Biochemist: A phenylalanine on a helix marks the site on our target, a bacterial protein annotated as DNA polymerase subunit beta. The target sequence is: MDKKIADREEIRRNIQNIQAKLRLLGVKSLALFGSASRNEAVSGSDIDFLVDFERPYTFDRYMDVKLLLEDLLLCDVDLVTPDAVRPELKDNVNKDLYRVA

The starting antibody Fv is: VH: QVQLQESGPGLVKPSETLSLTCTVSGGSISLDLRSWIRQPPGKGLEWIGYIFGPEIIAYNPSLKSRVTISVDTAKNQFSLNLNSVTAADTAVYYCARTEFSFGSSRRNYEYFTVWGQGTPVTVSS VL: DIVMTQSPLSLPVTPGEPASMSCRSSQSLVSSRGRTYLDWYLQKPGQSPQLLIYLVSNRASGVSDRFSGSGSGTNFTLKISRVEAEDVGVYYCMQLSYGQMTFGPGTKVDIK

Computed backbone of the complex, before any changes:
Amino acid sequence: MDKKIADREEIRRNIQNIQAKLRLLGVKSLALFGSASRNEAVSGSDIDFLVDFERPYTFDRYMDVKLLLEDLLLCDVDLVTPDAVRPELKDNVNKDLYRVA
Amino acid sequence: QVQLQESGPGLVKPSETLSLTCTVSGGSISLDLRSWIRQPPGKGLEWIGYIFGPEIIAYNPSLKSRVTISVDTAKNQFSLNLNSVTAADTAVYYCARTEFSFGSSRRNYEYFTVWGQGTPVTVSS
Amino acid sequence: DIVMTQSPLSLPVTPGEPASMSCRSSQSLVSSRGRTYLDWYLQKPGQSPQLLIYLVSNRASGVSDRFSGSGSGTNFTLKISRVEAEDVGVYYCMQLSYGQMTFGPGTKVDIK
């Protein structure tokens, strides 16, 4: 039986502590999706976030947000922008959204 | 083992559009930076543009008005269109891919970069 | 626009001796998270460029420990502890900040 990582509300509370830093990096909104949003994530899995940035955003700003979240949560993070979500997957992503910032 | 191969015409007439495609074979699914770079004869490397991850595109400001980079994910390809070429666009054109690999829960990550062999393009005038 | 400069542009070397070259950016390359996206490439004669050093000081996979990178902010250095004949080529620094990729003009390393 795999052990679960922090639940989504715990993740939300941790992210609330860095909201000012996220805004300085141009993050307009941040939501969990996938297994972490359903409280089904296991040790070693990536945590999926849907991120909406102020335009235009850059390589270095994307990497700074990714690293900030990984430092905070001590796990690998997958950042997806709304433009990167394929149309056939939008319904699945939208069903799982859990807003954290 | 990742391999990149540029393809396209080696000769383009002035005022026309240069079109090149880079085909990526091998490698793992990961966060990556895919770039077009050129090198005029006897000169240094000049960045044209890149795609970072699925949709972050950036262009060299000096070329931005003439350049478009696009992706065909199904074919694992990315392409370059450079409009209204002149003799100054004669160069070897390279594609390159940098893969970023992160350790678990760590800020340490490794770059793994591969370049294509380069394809010479001459703009005749 | 970010301007990258390198010195010297031509660097004659003697095998077995150390070599050093520098790179300067017109603006600081340090991100808000403290990462510096400054890389070094070698283009050997007749070949495509190959990555040597990334993030200022990390050697790419398969690169000899004779190569080392250092620096911060706007000033960066590549050193070769003992030059070998295979080190001949043009060394480029490159930055990835500010939504751009910018190469320096290159330092051409030749055997004396």

How should I read the results?

Structural biologist: Every structure and every verdict on binding is computed, not measured. H: and L: mark the antibody's heavy and light chains, numbered sequentially, and unprefixed residues, such as that phenylalanine, F59, are the target's. Each design is made from and compared with the incumbent, the best so far, and only improvements carry forward.

Biochemist: What does L:L96S do?

Structural biologist: L:L96, in CDR-L3, packs against F59. Serine there is predicted to impair binding severely, and no reliable pose emerges. A small polar side chain probably leaves the ring without a hydrophobic partner on that side.

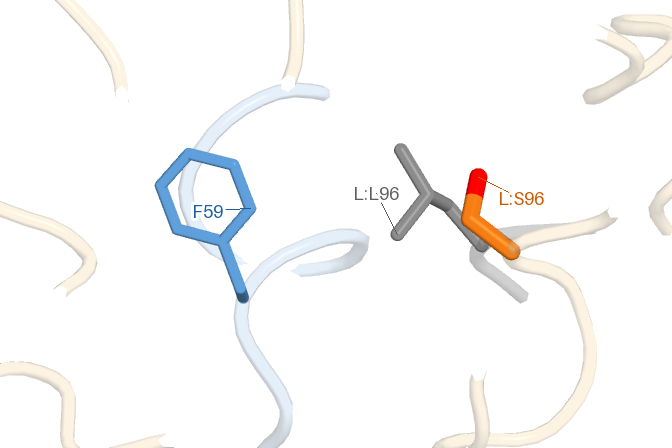
L:L96S beside target F59, with the old side chain gray, the new one orange and target residues blue, as in all close-ups. Each close-up shows one of several predicted models, with close polar atoms joined by dashes; the text goes by what most predictions agree on, which may be fewer bonds.

Biochemist: And H:Y50P, in CDR-H2?

Structural biologist: H:Y50 also rests against F59. Predicted binding is far weaker, again without a trustworthy pose. Proline removes both the aromatic ring and a backbone NH, and may distort the strand leading into the loop.

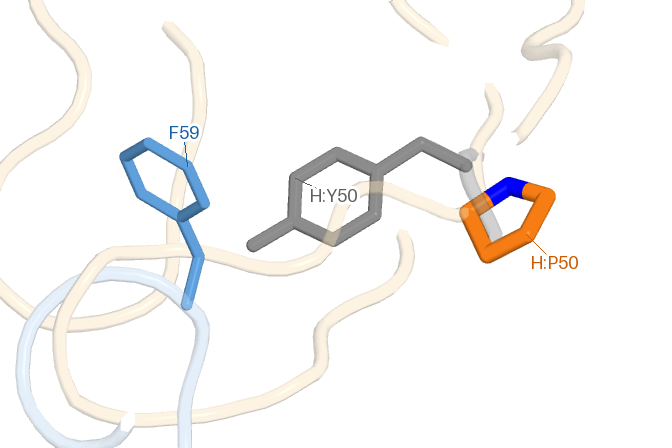
H:Y50P near target F59, with the variant laid onto the earlier design's pose.

Biochemist: What about H:S105G?

Structural biologist: This CDR-H3 serine has no consistent contact with the target. Predicted affinity is essentially unchanged. Glycine makes none either, so the side chain seems dispensable.

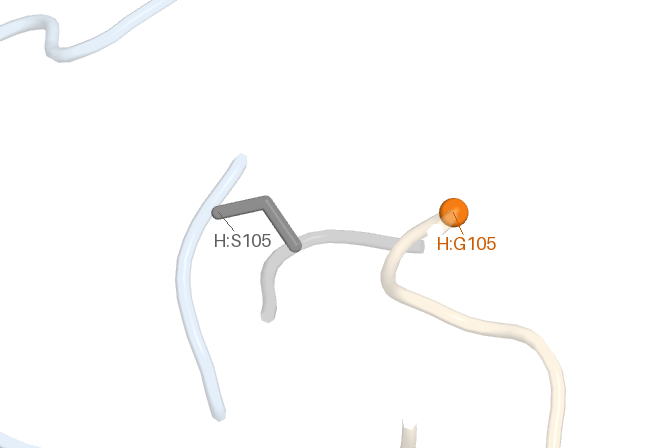
H:S105G, with the old binder laid onto the new pose and no target residue close enough to draw.

Biochemist: In the same loop, what does H:F102Y do?

Structural biologist: H:F102 lies against M63 and K66. The mutation is predicted to boost binding, and this design becomes the incumbent. Tyrosine hydrogen-bonds to E70 and D76 and packs on D76. H:Y109 also gains hydrogen bonds to K66 and E70, though L:S32 loses its backbone bond to D64. The hydroxyl likely suits this spot, where hydrophobic surface gives way to charged residues.

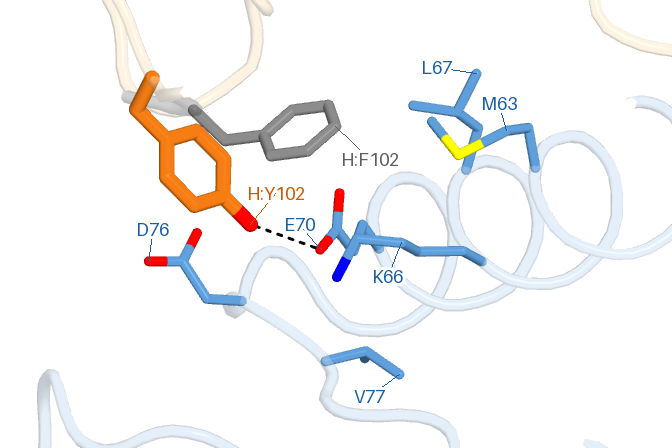
H:F102Y among target M63, K66, L67, E70, D76 and V77.

Biochemist: How does L:V56A fare?

Structural biologist: L:V56, in CDR-L2, has no lasting contact with the target. The variant is a poorer predicted binder. Alanine makes no contact either, while elsewhere H:Y50 loses a hydrogen bond to the F59 backbone and H:Y102 gains packing on E70. The contacts offer no clear explanation.

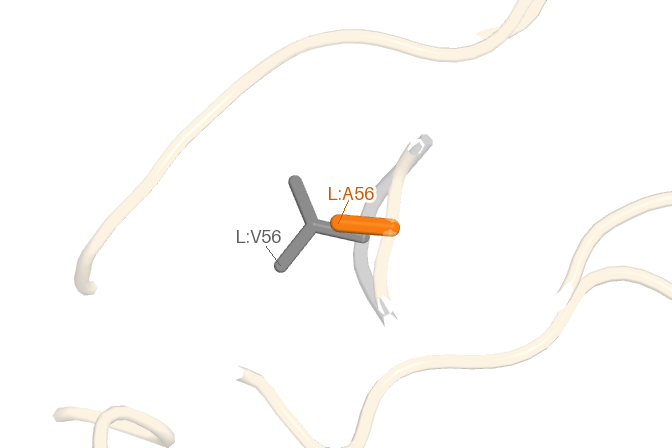
L:V56A, with no target residue close enough to draw.

Biochemist: And L:Y37I?

Structural biologist: L:Y37, in CDR-L1, is another neighbour of F59. Predicted affinity falls sharply, and the complex cannot be placed with confidence. A shorter, branched side chain probably cannot replace the tyrosine's reach and flat face.

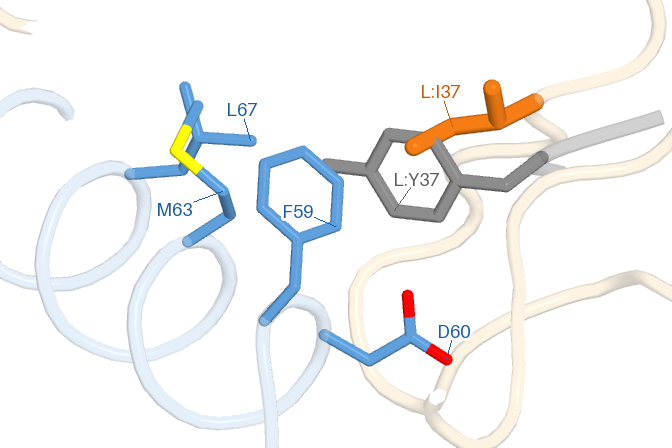
L:Y37I near target F59, D60, M63 and L67.

Biochemist: What happens with L:L96I?

Structural biologist: This is the leucine against F59 again. Predicted binding holds about level, so leucine stays. Isoleucine keeps the F59 contact, although H:Y102 loses its hydrogen bond to D76. Taken with the serine result, this suggests that hydrophobic bulk matters here more than exact branching.

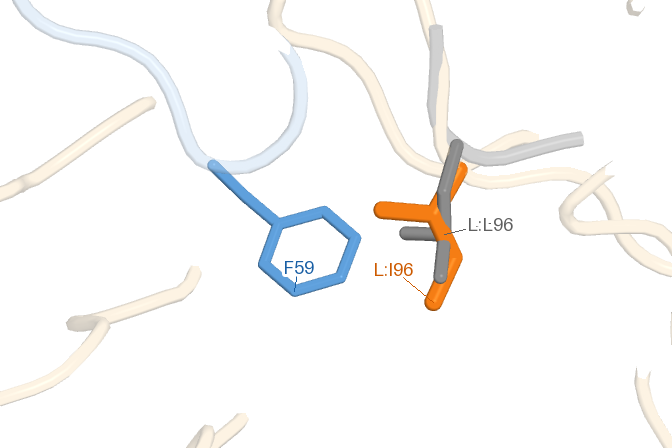
L:L96I beside target F59.

Biochemist: What about H:L31F, in CDR-H1?

Structural biologist: H:L31 packs on Y62 in the incumbent. The design is neither a better nor a poorer predicted binder. Phenylalanine lies against M63 and K66 instead. A few polar contacts appear, including a salt bridge from H:R107 to D71, while H:F52 loses M63. The gains and losses may cancel.

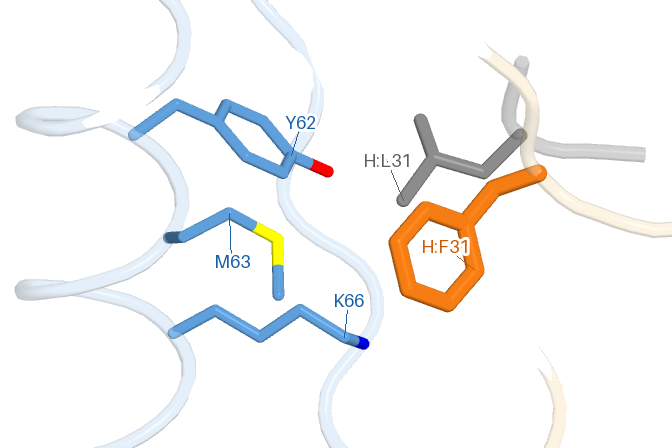
H:L31F near target Y62, M63 and K66.

Biochemist: What does H:Y109T do?

Structural biologist: H:Y109, in CDR-H3, packs on K66 and L67 and hydrogen-bonds to K66 and E70. The mutation is predicted to diminish binding. Threonine only grazes M63, and H:Y102 loses its hydrogen bonds to E70 and D76, with new contacts elsewhere apparently not compensating. Threonine has a hydroxyl, but likely lacks the length to deliver it or to support the neighbouring tyrosine.

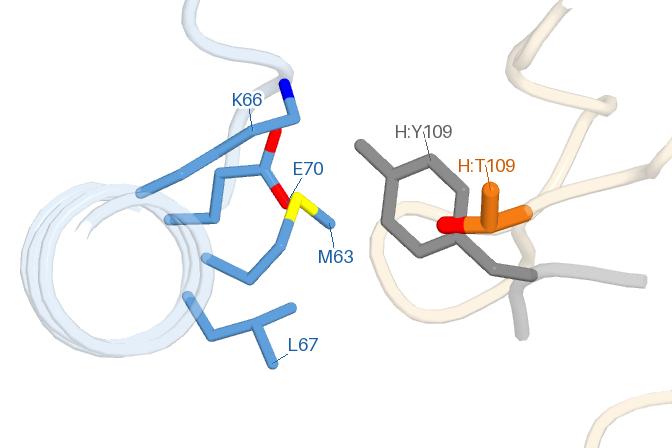
H:Y109T near target M63, K66, L67 and E70.

Biochemist: And H:I56F?

Structural biologist: H:I56, in CDR-H2, nestles against Y57, T58 and Y62. With phenylalanine, predicted binding is much weaker, and no dependable pose is found. The space may be too closely fitted for a large, rigid ring.

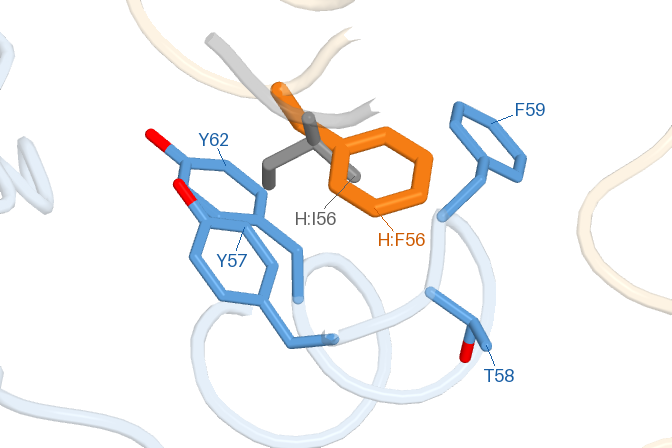
H:I56F among target Y57, T58, F59 and Y62.

Biochemist: Nearby, how does H:G53L fare?

Structural biologist: The glycine makes no steady contact with the target. Predicted affinity rises greatly, making this the incumbent, with H:Y102 retained. Leucine packs on Y62, H:P54 gains packing on D83, and H:E55 packs on Y57 and hydrogen-bonds to the D83 backbone. Meanwhile H:Y50 loses its F59 contacts and H:F52 loses M63. Leucine probably fills vacant space beside Y62, and may steady the loop too.

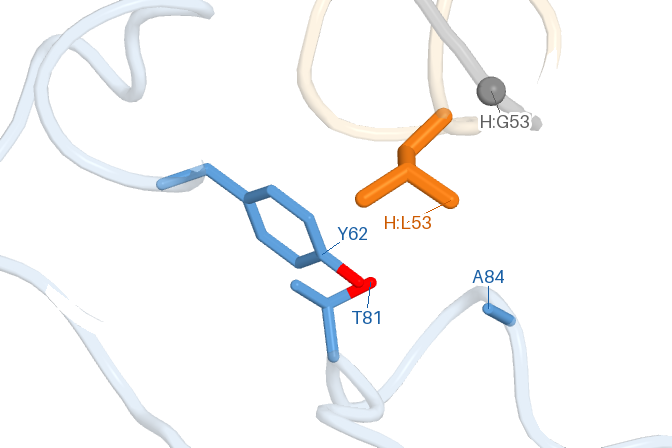
H:G53L near target Y62, T81 and A84.

Biochemist: What about H:F100W?

Structural biologist: H:F100 meets F59 from CDR-H3. Tryptophan is predicted to impair binding. It touches both F59 and M63, and H:Y50 regains F59, but H:Y109 loses M63, and hydrogen bonds from H:Y102 to K66 and from the L:S32 backbone to D64 disappear. The larger ring may displace well-placed neighbours.

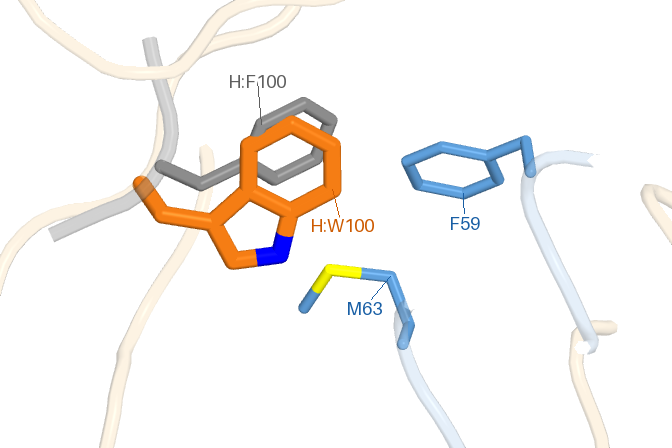
H:F100W beside target F59 and M63.

Biochemist: What does L:G99P do in CDR-L3?

Structural biologist: L:G99 only brushes T58 and D60. The variant is a far poorer predicted binder. Proline packs on T58, but backbone hydrogen bonds from L:Y98 to D60 and from L:S32 to D64 are lost. The loop probably needs a conformation that glycine allows and proline does not.

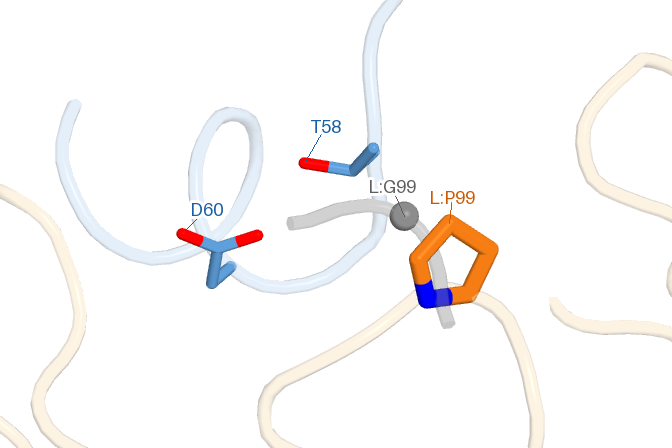
L:G99P beside target T58 and D60.

Biochemist: And H:R107S?

Structural biologist: In the incumbent, this CDR-H3 arginine has only glancing contact with L67 and D71. Predicted binding barely moves. Serine has no regular target contact, and H:R106 picks up packing on E70. The salt bridge H:R107 makes to D71 in some designs, including the start, seems to contribute little.

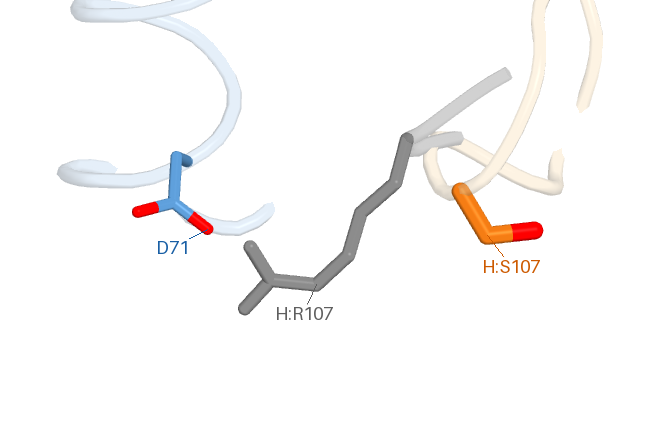
H:R107S near target D71.

Biochemist: How about L:S32T?

Structural biologist: L:S32, in CDR-L1, hydrogen-bonds to D64 through both backbone and side chain. Predicted affinity stays much the same. Threonine keeps the backbone bond, loses the side-chain one and packs on L25, plausibly an even trade.

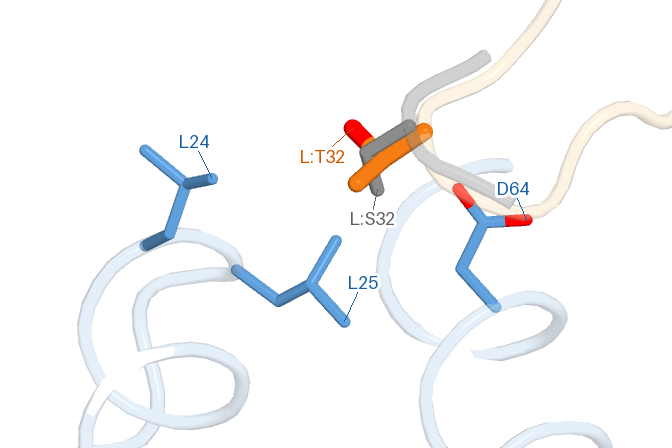
L:S32T near target L24, L25 and D64.

Biochemist: What happens with L:R35Y?

Structural biologist: L:R35, in the same loop, lies against L67. The mutation is predicted to leave binding about where it is. Tyrosine keeps that packing and hydrogen-bonds to D71. L:Y37 gains contacts with M63 and D64, while L:S32 loses its backbone bond to D64. Covering L67 may matter more than carrying a charge.

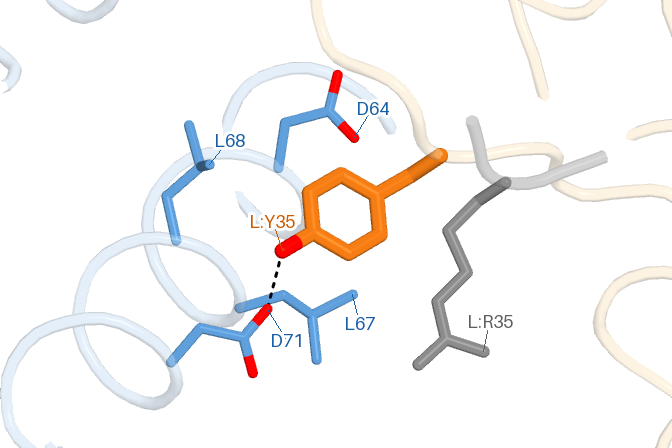
L:R35Y near target D64, L67, L68 and D71.

Biochemist: And H:I56N?

Structural biologist: The isoleucine now contacts Y57, T58, F59 and Y62. Asparagine is predicted to diminish binding greatly. It packs on Y57 and hydrogen-bonds to that residue's backbone, but no longer engages the others. A polar bond apparently cannot repay the lost packing. Since phenylalanine also fares badly, the position seems to need both hydrophobicity and the right shape.

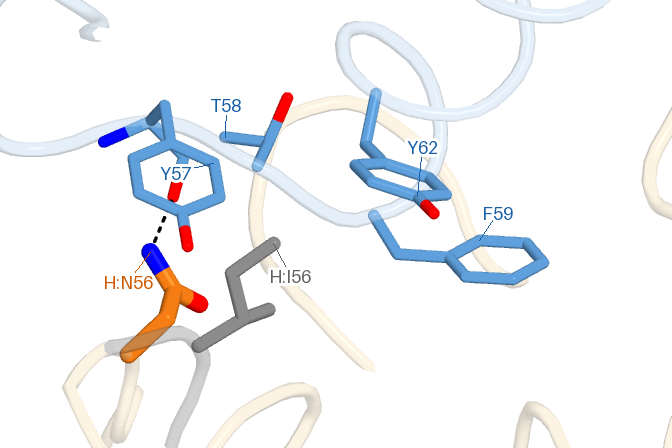
H:I56N among target Y57, T58, F59 and Y62.

Biochemist: Which design comes out best overall?

Structural biologist: The one combining H:F102Y and H:G53L. Its predicted binding is far stronger than the starting design's, and its interface is modelled with confidence. Its sequence is: VH: QVQLQESGPGLVKPSETLSLTCTVSGGSISLDLRSWIRQPPGKGLEWIGYIFLPEIIAYNPSLKSRVTISVDTAKNQFSLNLNSVTAADTAVYYCARTEFSYGSSRRNYEYFTVWGQGTPVTVSS VL: DIVMTQSPLSLPVTPGEPASMSCRSSQSLVSSRGRTYLDWYLQKPGQSPQLLIYLVSNRASGVSDRFSGSGSGTNFTLKISRVEAEDVGVYYCMQLSYGQMTFGPGTKVDIK

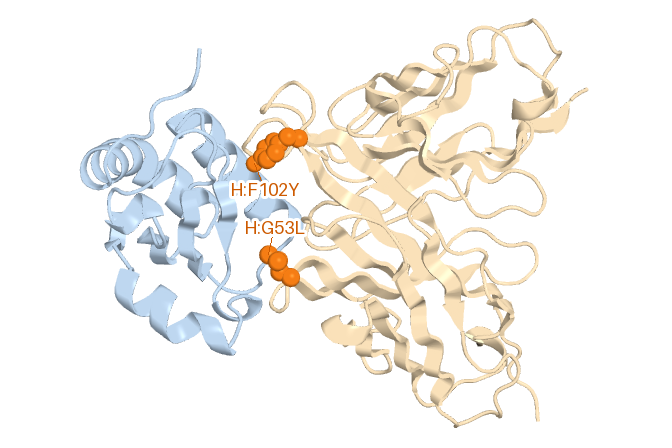
The whole final complex, with the target pale blue, the binder pale orange and the side chains that differ from the start as orange spheres.

Biochemist: So what does this target want from a binder?

Structural biologist: The predictions favor a close hydrophobic enclosure around F59 and Y62. That means tyrosine at L:37, leucine or isoleucine at L:96, phenylalanine rather than tryptophan at H:100, isoleucine at H:56 and leucine at H:53. H:F52 touches both target rings, though no mutation probes it.

Along the helix, by K66 and E70, they favor tyrosines at H:102 and H:109, which can both pack and hydrogen-bond. The light chain supplies backbone hydrogen bonds to D60 and D64, and glycine at L:99 appears to help preserve them. H:31, H:105, H:107, L:32 and L:35 tolerate the substitutions tried, without predicted gain.

The predictions argue against small or polar replacements in the hydrophobic core, oversized rings at H:56 or H:100, proline at H:50 or L:99, and trimming H:Y109 or L:V56. They reward filling vacant space beside Y62 while preserving the contacts around F59, and an extra hydrogen bond alone is no guarantee of stronger predicted binding.